The starting design was a 67-residue minibinder that laid two helices against the target, a PIN domain-containing protein.

Target sequence: MKSKKIILIDADVVSHFITGGAITLLPTIFKNKIKILDKVYDELSKFRNKKAEVDNLLRFKLIEKIDFPEENHEIRKEYMHIKKVMFKGDGEAACLAVVRKTKDILASSNLRDIASYCKMHELDYLTTMDFLCEAKTKNIMSETDCDNFIKRVKDAGSKLPVNSMKDYNCKS

Starting design: QAAAGDDDDDLLIRELAKLMFRSGGGGRKTQDRLLKLLQKLLEKRRSDDDDDDDRDRRRLERRRRRQ

Structure prediction before any mutation:
């Protein structure tokens, strides 16, 4: 591969890591650089606690914030199309439009809407469960740590596909 | 332990990440120092590791084929 793909991260995965109590681990799990679009940052910034956690990562340059490329006509057209036709929020639509052009990795757990788009356009994606699986494989998080993460996310009212790691096939 | 270089940097990043996670966030000053150390380690790895993305890429390629 000529250049290393980045991971463009959507708000839901960031929120899972904040709620699960592991946000500082997020940039350590994969070697790929993590970037966050301004539109995703703006969504997270509506919640003061989430903004503070993301700002902490940005301050120490553990993730990078980038601007949505408003000047790129092709990307803007796709963004507007996704919003209008697929009824996606600003952050999610922006991420899809950007990765469709760049072929970077999308981190998102909204599988219902993301999986078919990514399959259609041959885009790589990672869910929150993929992050947990990798962290477990690398011994960054134990199985118990992952199970506690899942419990915290579900107790806060968010959805994950399993109650524990033993019920999830990591495909590693 | 593997020879010095990339493998040592990966191990150190993982051990630091585990320490930060298990400590639950000691004092704010201590947490900031740990995050700054992590920043420097990740920057070093990124500059040295341009060719070491094959493992992560193969995992991602398998997932794409499952779509």
């Amino acid at each position: 591969m000529k250049s290393k793909k980045i991971i463009l991260i959507d708000a839901d995965v960031v929120s899972h890591f904040i709620t699960g109590g592991a946000i500082t681990l997020l940039p350590t799990i994969f070697k790929n650089k993590i970037k966050i679009l301004d539109k995703v940052y703006d969504e997270l910034s509506k919640f003061r606690n989430k903004k503070a956690e993301v700002d902490n990562l940005l301050r120490f340059k553990l993730i990078e914030k980038i601007d949505f490329p408003e000047e790129n006509h092709e990307i803007r057209k796709e963004y507007m199309h996704i919003k209008k036709v697929m009824f996606k929020g600003d952050g999610e639509a922006a991420c899809l439009a950007v990765v469709r052009k760049t072929k970077d990795i999308l981190a998102s757990s909204n599988l219902r809407d993301i999986a078919s788009y990514c399959k259609m356009h041959e885009l790589d994606y990672l869910t929150t469960m993929d992050f947990l699986c990798e962290a477990k494989t690398k011994n960054i998080m134990s199985e118990t740590d992952c199970d506690n993460f899942i419990k915290r996310v579900k107790d806060a009212g968010s959805k994950l596909p399993v109650n524990s790691m033993k019920d999830y096939n990591c495909k590693s | 332990q593997a020879a010095a270089g990339d493998d040592d940097d990966d191990l150190l990043i993982r051990e630091l990440a585990k320490l930060m996670f298990r400590s639950g966030g000691g004092g704010r000053k201590t947490q900031d120092r740990l995050l700054k150390l992590l920043q420097k380690l990740l920057e070093k790895r990124r500059s040295d590791d341009d060719d070491d993305d094959d493992r992560d890429r193969r995992r991602l390629e398998r997932r794409r084929r499952r779509q």

The binder's first helix lay across target Thr24, Leu25 and Thr28 and reached the stretch from Lys138 to Ile140. Its second covered target Phe60 and Leu62. Salt bridges joined binder Asp10 to target Lys31 and binder Asp32 to target Arg59. Every structure and binding outcome described here was computed, not measured.

## Variant 1

Glutamate went in place of Arg14, tyrosine in place of Lys18 and tryptophan in place of Leu35. The first two had rested against the target's 138–140 stretch, and Leu35 against target Thr24 and Phe60. The binder ended up with far worse predicted binding and no reliable placement. Tryptophan may have been too bulky, but no single replacement could be blamed.

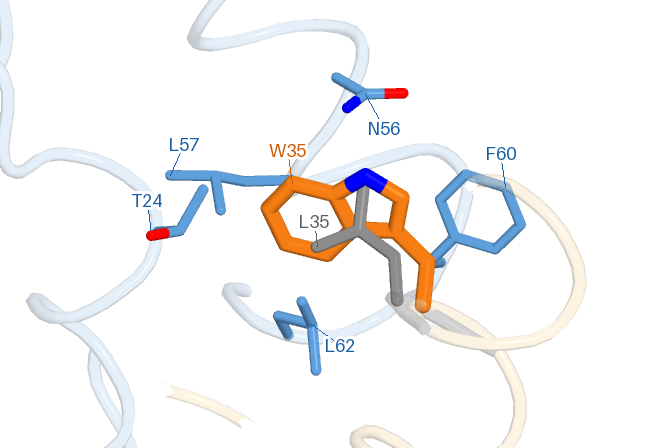
Tryptophan in place of Leu35 near target Thr24 and Phe60, with the old side chain gray, the new one orange and target residues blue. In every panel, a dashed line is a polar contact in that particular model; the text goes by what most predictions agree on, which may be fewer bonds.

## Variant 2

Alanine replaced Asp10, the partner of target Lys31, while arginine replaced Asp53 and valine replaced Arg57, both of which had grazed the target's N-terminus. This variant underperformed the starting design in predicted binding, and its position was uncertain. Losing acidic groups near target lysines may have contributed.

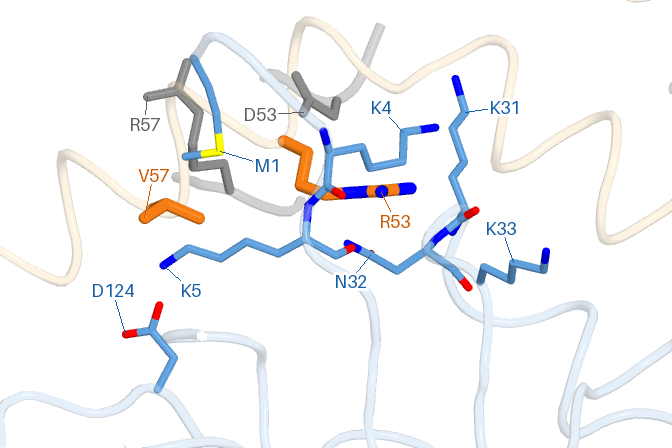
Arg53 and Val57, laid onto the earlier pose, near target Met1, Lys4 and Lys33.

## Variant 3

Arginine went in place of Gly24, a loop residue with no lasting target contact. Predicted binding was enhanced, and this became the working design. Arg24 sat near target Arg152, a like-charge pairing that did not explain the gain.

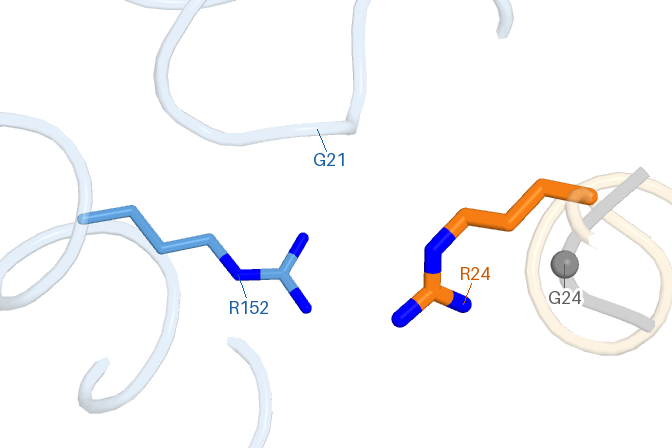
Arginine in place of Gly24, with target Gly21 and Arg152.

## Variant 4

Asparagine replaced Asp49, glutamate replaced Asp50 and arginine replaced Gln67, none of which had held a target contact. The set was predicted to be neutral and was not kept. The new side chains also stayed clear of the target, which probably explained the indifference.

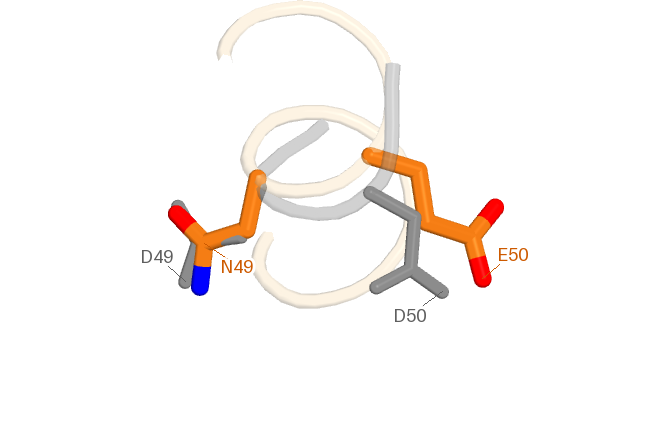
Asparagine in place of Asp49 and glutamate in place of Asp50, with no target residue close enough to draw.

## Variant 5

Glutamine replaced Arg14 and serine replaced Lys18, both beside target Ile140, and phenylalanine replaced Met20, which had touched target Thr24. Modelled binding ended up far worse, with no dependable pose. Shorter side chains might have left Ile140 uncovered, or the rigid ring might have fitted poorly.

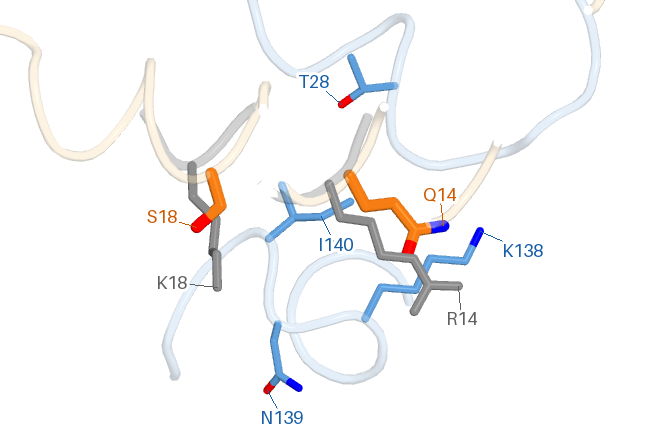
Gln14 and Ser18 beside target Lys138, Asn139 and Ile140.

## Variant 6

Methionine went in place of Lys18, asparagine in place of Lys36 and phenylalanine in place of Leu38. The originals had met target Asn139 and Ile140, Phe60, and Thr28 and Leu62, respectively. The variant fell far short of the working design in predicted binding and could not be placed with confidence. Both helices had changed, so the cause remained open.

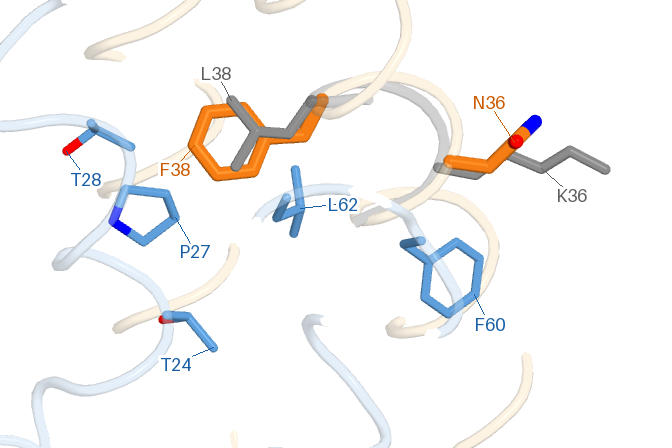
Phe38 and Asn36 near target Thr28, Phe60 and Leu62.

## Variant 7

Serine replaced Ala17, which had faced target Thr28, while threonine replaced Leu35 and methionine replaced Gln39, both neighbours of target Phe60. Predicted binding was greatly diminished, and no trustworthy pose emerged. Putting hydroxyl groups into a largely nonpolar contact was a plausible cost.

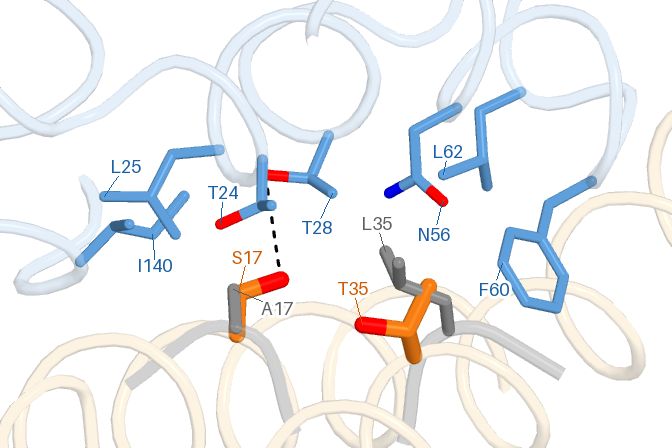
Thr35 and Ser17 near target Thr24, Thr28 and Phe60.

## Variant 8

Arginine went in place of Lys18, which had leaned on target Asn139 and Ile140. The replacement was predicted to be neutral and was set aside. Arginine kept those contacts and added hydrogen bonds to the backbone of target Lys138 and Asn139, so extra bonds alone were evidently not enough.

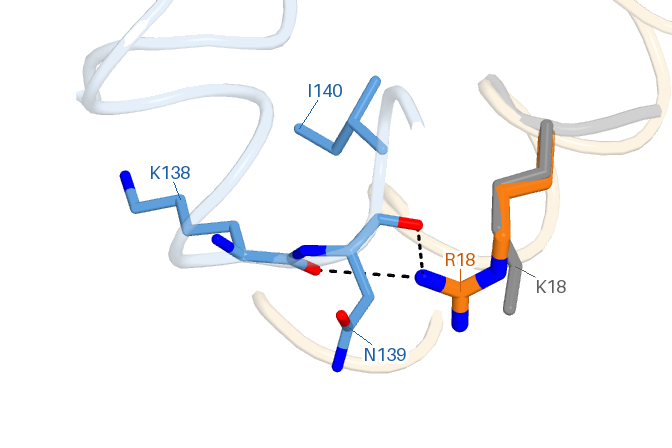
Arginine in place of Lys18 beside target Lys138, Asn139 and Ile140.

## Variant 9

Alanine replaced Leu38, which had spanned target Thr28 and Leu62. The binder ended up worse in predicted binding. Alanine lost Thr28 and only brushed Leu62, and although binder Ala17 picked up target Ile140, the missing nonpolar bulk probably mattered more.

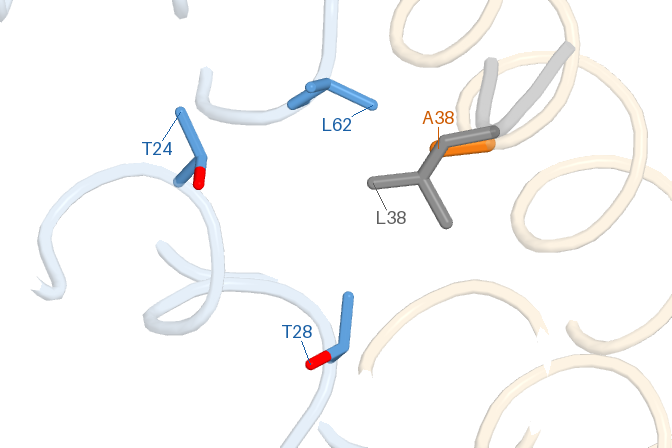
Alanine in place of Leu38, with target Thr24, Thr28 and Leu62.

## Variant 10

Tryptophan went in place of Arg24, the loop residue near target Arg152. This variant underperformed the working design in modelled binding. Tryptophan found no stable contact. Arginine had now beaten both glycine and tryptophan, suggesting that neither size nor avoiding like charge was what counted here.

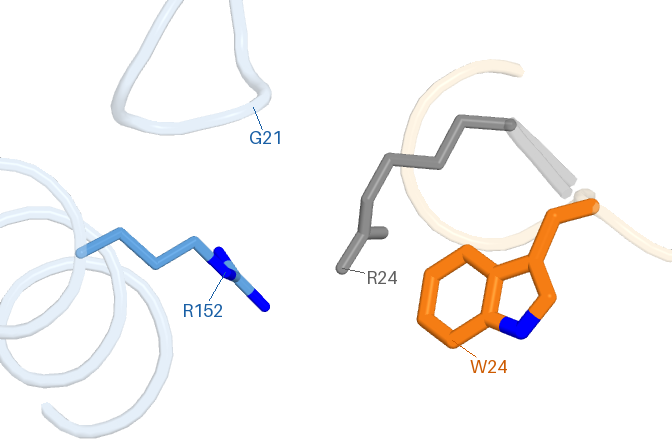
Tryptophan in place of Arg24, with target Gly21 and Arg152.

## Variant 11

Glutamate replaced Asp10, and leucines replaced Met20 and Phe21. Asp10 had paired with target Lys31, Met20 had touched target Thr24, and Phe21 had met target Ala22, Leu25 and Asp145. Predicted binding was enhanced, and all three were carried forward.

Glu10 lay against Lys31 without the salt bridge, Leu20 skimmed Thr24 and Leu25, and Leu21 retained Leu25 and Asp145. Binder Arg24 now reached target Gly21, binder Leu42 met target Leu62, and binder Arg45 hydrogen-bonded to the Lys31 backbone. The helices may have seated better, though no one replacement could take the credit.

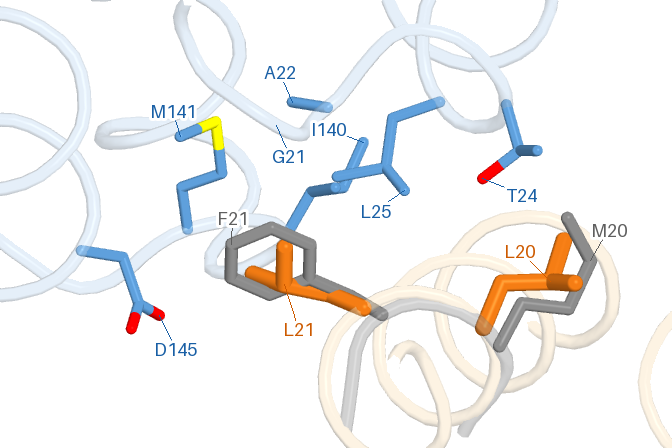
Leu20 and Leu21 near target Ala22, Thr24, Leu25 and Asp145.

## Variant 12

Alanine replaced Arg46, glutamate replaced Arg57 and glutamine replaced Arg66. Only Arg46 had been engaged, touching target Lys33 and hydrogen-bonding to the backbone of target Lys61. The set was predicted to be neutral and was dropped. None of the new residues held a contact, so Arg46's interactions appeared dispensable.

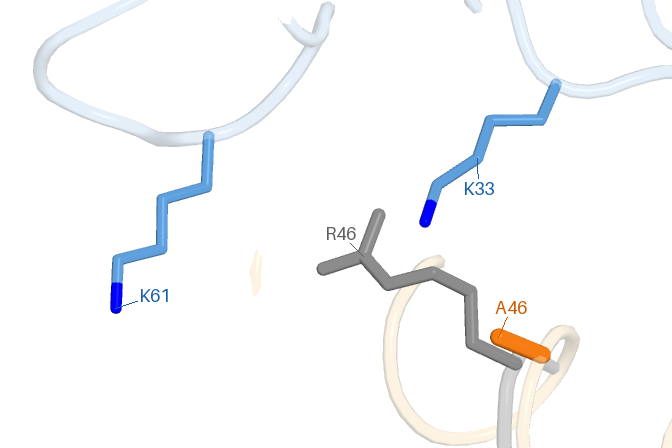
Alanine in place of Arg46, with target Lys33 and Lys61.

## Variant 13

Arginine went in place of Lys18, beside target Asn139 and Ile140, and histidine in place of Arg46, beside target Lys33 and Lys61. Arginine also replaced the unengaged Gln67. The binder ended up with better predicted binding and became the working design.

Arg18 added a hydrogen bond to the Asn139 backbone, His46 kept only Lys33, and Arg67 stayed free. Binder Arg45 lost its bond to target Lys31. Less positive charge beside Lys33 may have helped, but Arg18 alone and the set containing Ala46 had both been neutral, leaving the gain unassigned.

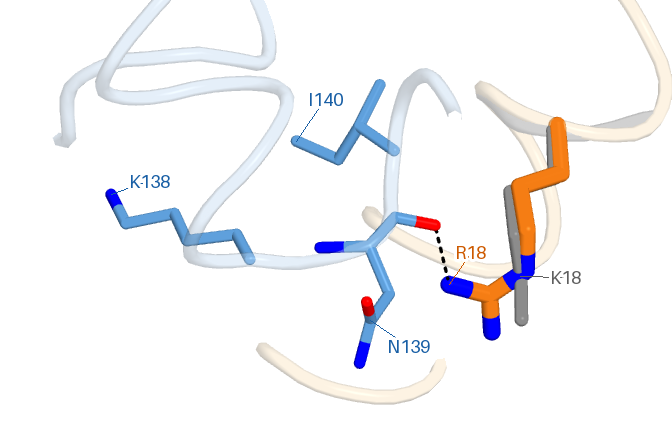
Arginine in place of Lys18, with target Lys138, Asn139 and Ile140.

## Variant 14

Histidine replaced Arg14, which had lain against target Lys138 and Ile140. The variant matched the working design in predicted binding and was not adopted. Histidine kept both contacts without the like-charge pairing with Lys138, suggesting that covering this patch mattered more than charge.

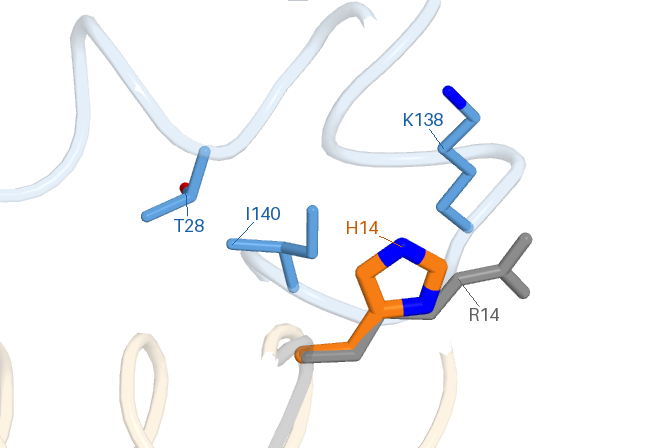
Histidine in place of Arg14, with target Thr28, Lys138 and Ile140.

## Variant 15

Asparagine went in place of Asp32, which had bridged to target Arg59 and touched target Phe60. Predicted binding was essentially unaffected, so aspartate stayed. Asparagine kept only Phe60. The salt bridge seemed expendable, though a new one between binder Asp49 and target Lys4 may have compensated.

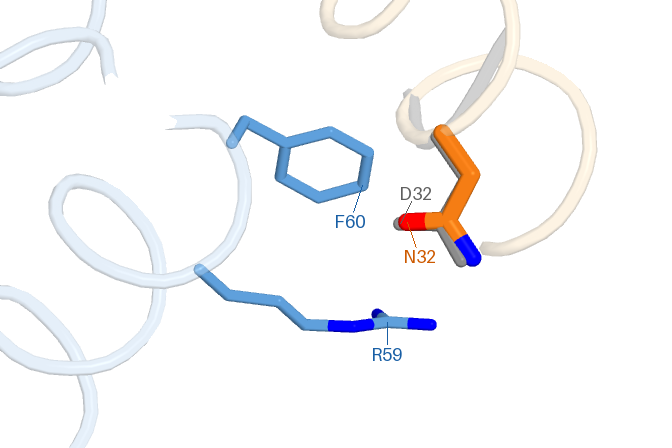
Asparagine in place of Asp32, with target Arg59 and Phe60.

## Variant 16

Asparagine replaced Leu35, which had sat between target Thr24 and Phe60. This was predicted to be detrimental to binding. Asparagine held only Phe60 and the pose shifted, with binder Ala17 leaving target Thr28 for Thr24 and Leu25. Leucine's nonpolar side chain had probably helped hold the helices in position.

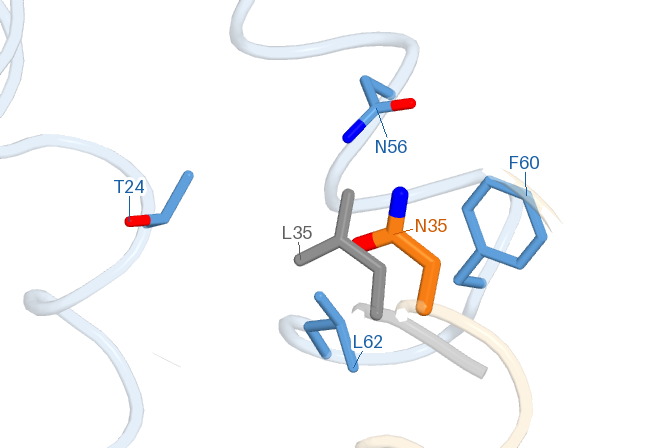
Asparagine in place of Leu35, with target Thr24, Asn56, Phe60 and Leu62.

## Variant 17

Histidine again replaced Arg14 beside target Lys138 and Ile140, threonine replaced Lys36 beside target Phe60, and glutamine replaced the unengaged Arg66. Predicted binding ended up about the same, and nothing was kept. His14 preserved its contacts, Thr36 only grazed Phe60, and binder Leu20 lost target Thr24. Position 36 therefore looked fairly forgiving.

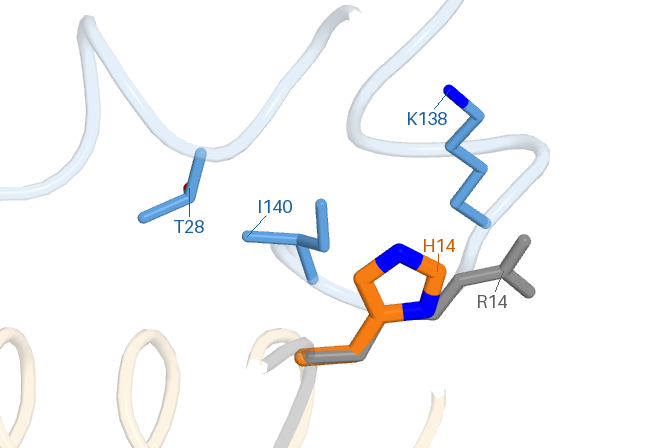
Histidine in place of Arg14 near target Thr28, Lys138 and Ile140.

## Variant 18

Isoleucine went in place of Leu60, which had made no persistent contact. The variant matched the working design in modelled binding and was left behind. Ile60 met target Phe30, Ile105, Asp124 and Leu126, and binder Asp53 bridged to target Lys31. With no accompanying gain, these contacts may have reflected a loosely positioned helix end.

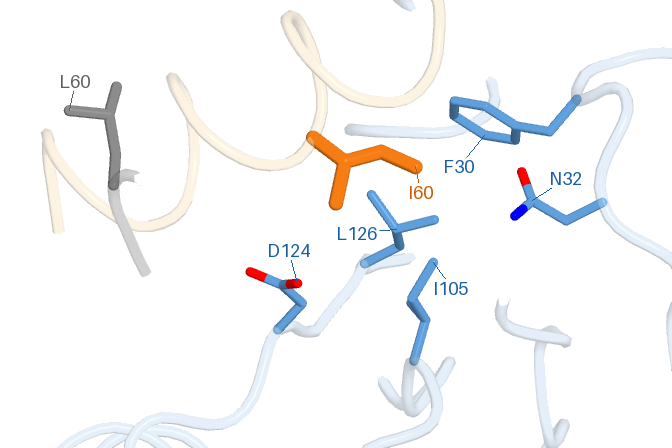
Isoleucine in place of Leu60 near target Phe30, Ile105 and Leu126, with the old binder laid onto the new pose.

## Variant 19

Glutamate replaced Arg57, then free of the target. Predicted binding was about unchanged, and arginine stayed. Glu57 approached target Asp124, and target Glu134 lay near binder Asp56 while bridging to binder Arg59. Attraction and repulsion may have roughly cancelled.

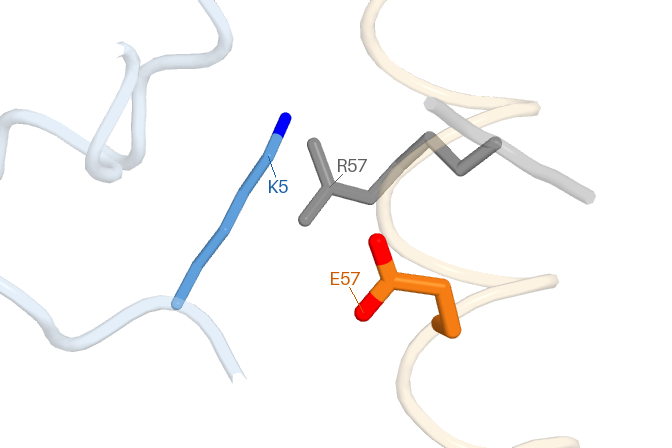
Glutamate in place of Arg57 with target Lys5, the old binder laid onto the new pose.

## The resulting design

The best design was variant 13, carrying Glu10, Arg18, Leu20, Leu21, Arg24, His46 and Arg67. Its predicted binding was far better than at the start, and its interface was modelled with confidence.

Final design: QAAAGDDDDELLIRELARLLLRSRGGGRKTQDRLLKLLQKLLEKRHSDDDDDDDRDRRRLERRRRRR

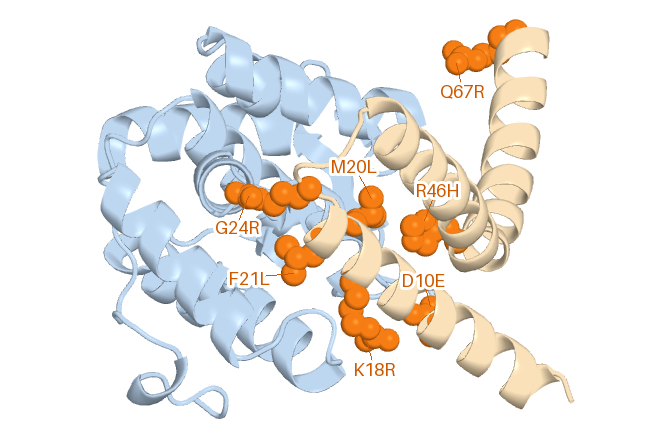
The final complex, target pale blue and binder pale orange, with side chains that differ from the start as orange spheres.

## What the target wanted

The predictions favored a nonpolar centre, with binder Leu35 between target Thr24 and Phe60 and binder Leu38 across target Thr28 and Leu62. These were the clearest requirements, since a polar residue at 35 or a small one at 38 each weakened predicted binding. Sets that put aromatic rings at either position also fared badly, though the rings were never tested alone.

On the first helix, the predictions favored arginine or histidine at 14 and arginine or lysine at 18, covering the target's 138–140 stretch. Other residues there appeared only in sets that scored far worse. Leucines at 20 and 21 suited target Thr24 and Leu25 as part of a group, and arginine was preferred at loop position 24.

Charge pairing was a poor guide. The salt bridge at binder position 32 could be given up, like-charge neighbours were tolerated, and new contacts from the far end of the second helix brought no predicted benefit. The main thing to avoid was thinning or polarizing the leucine centre.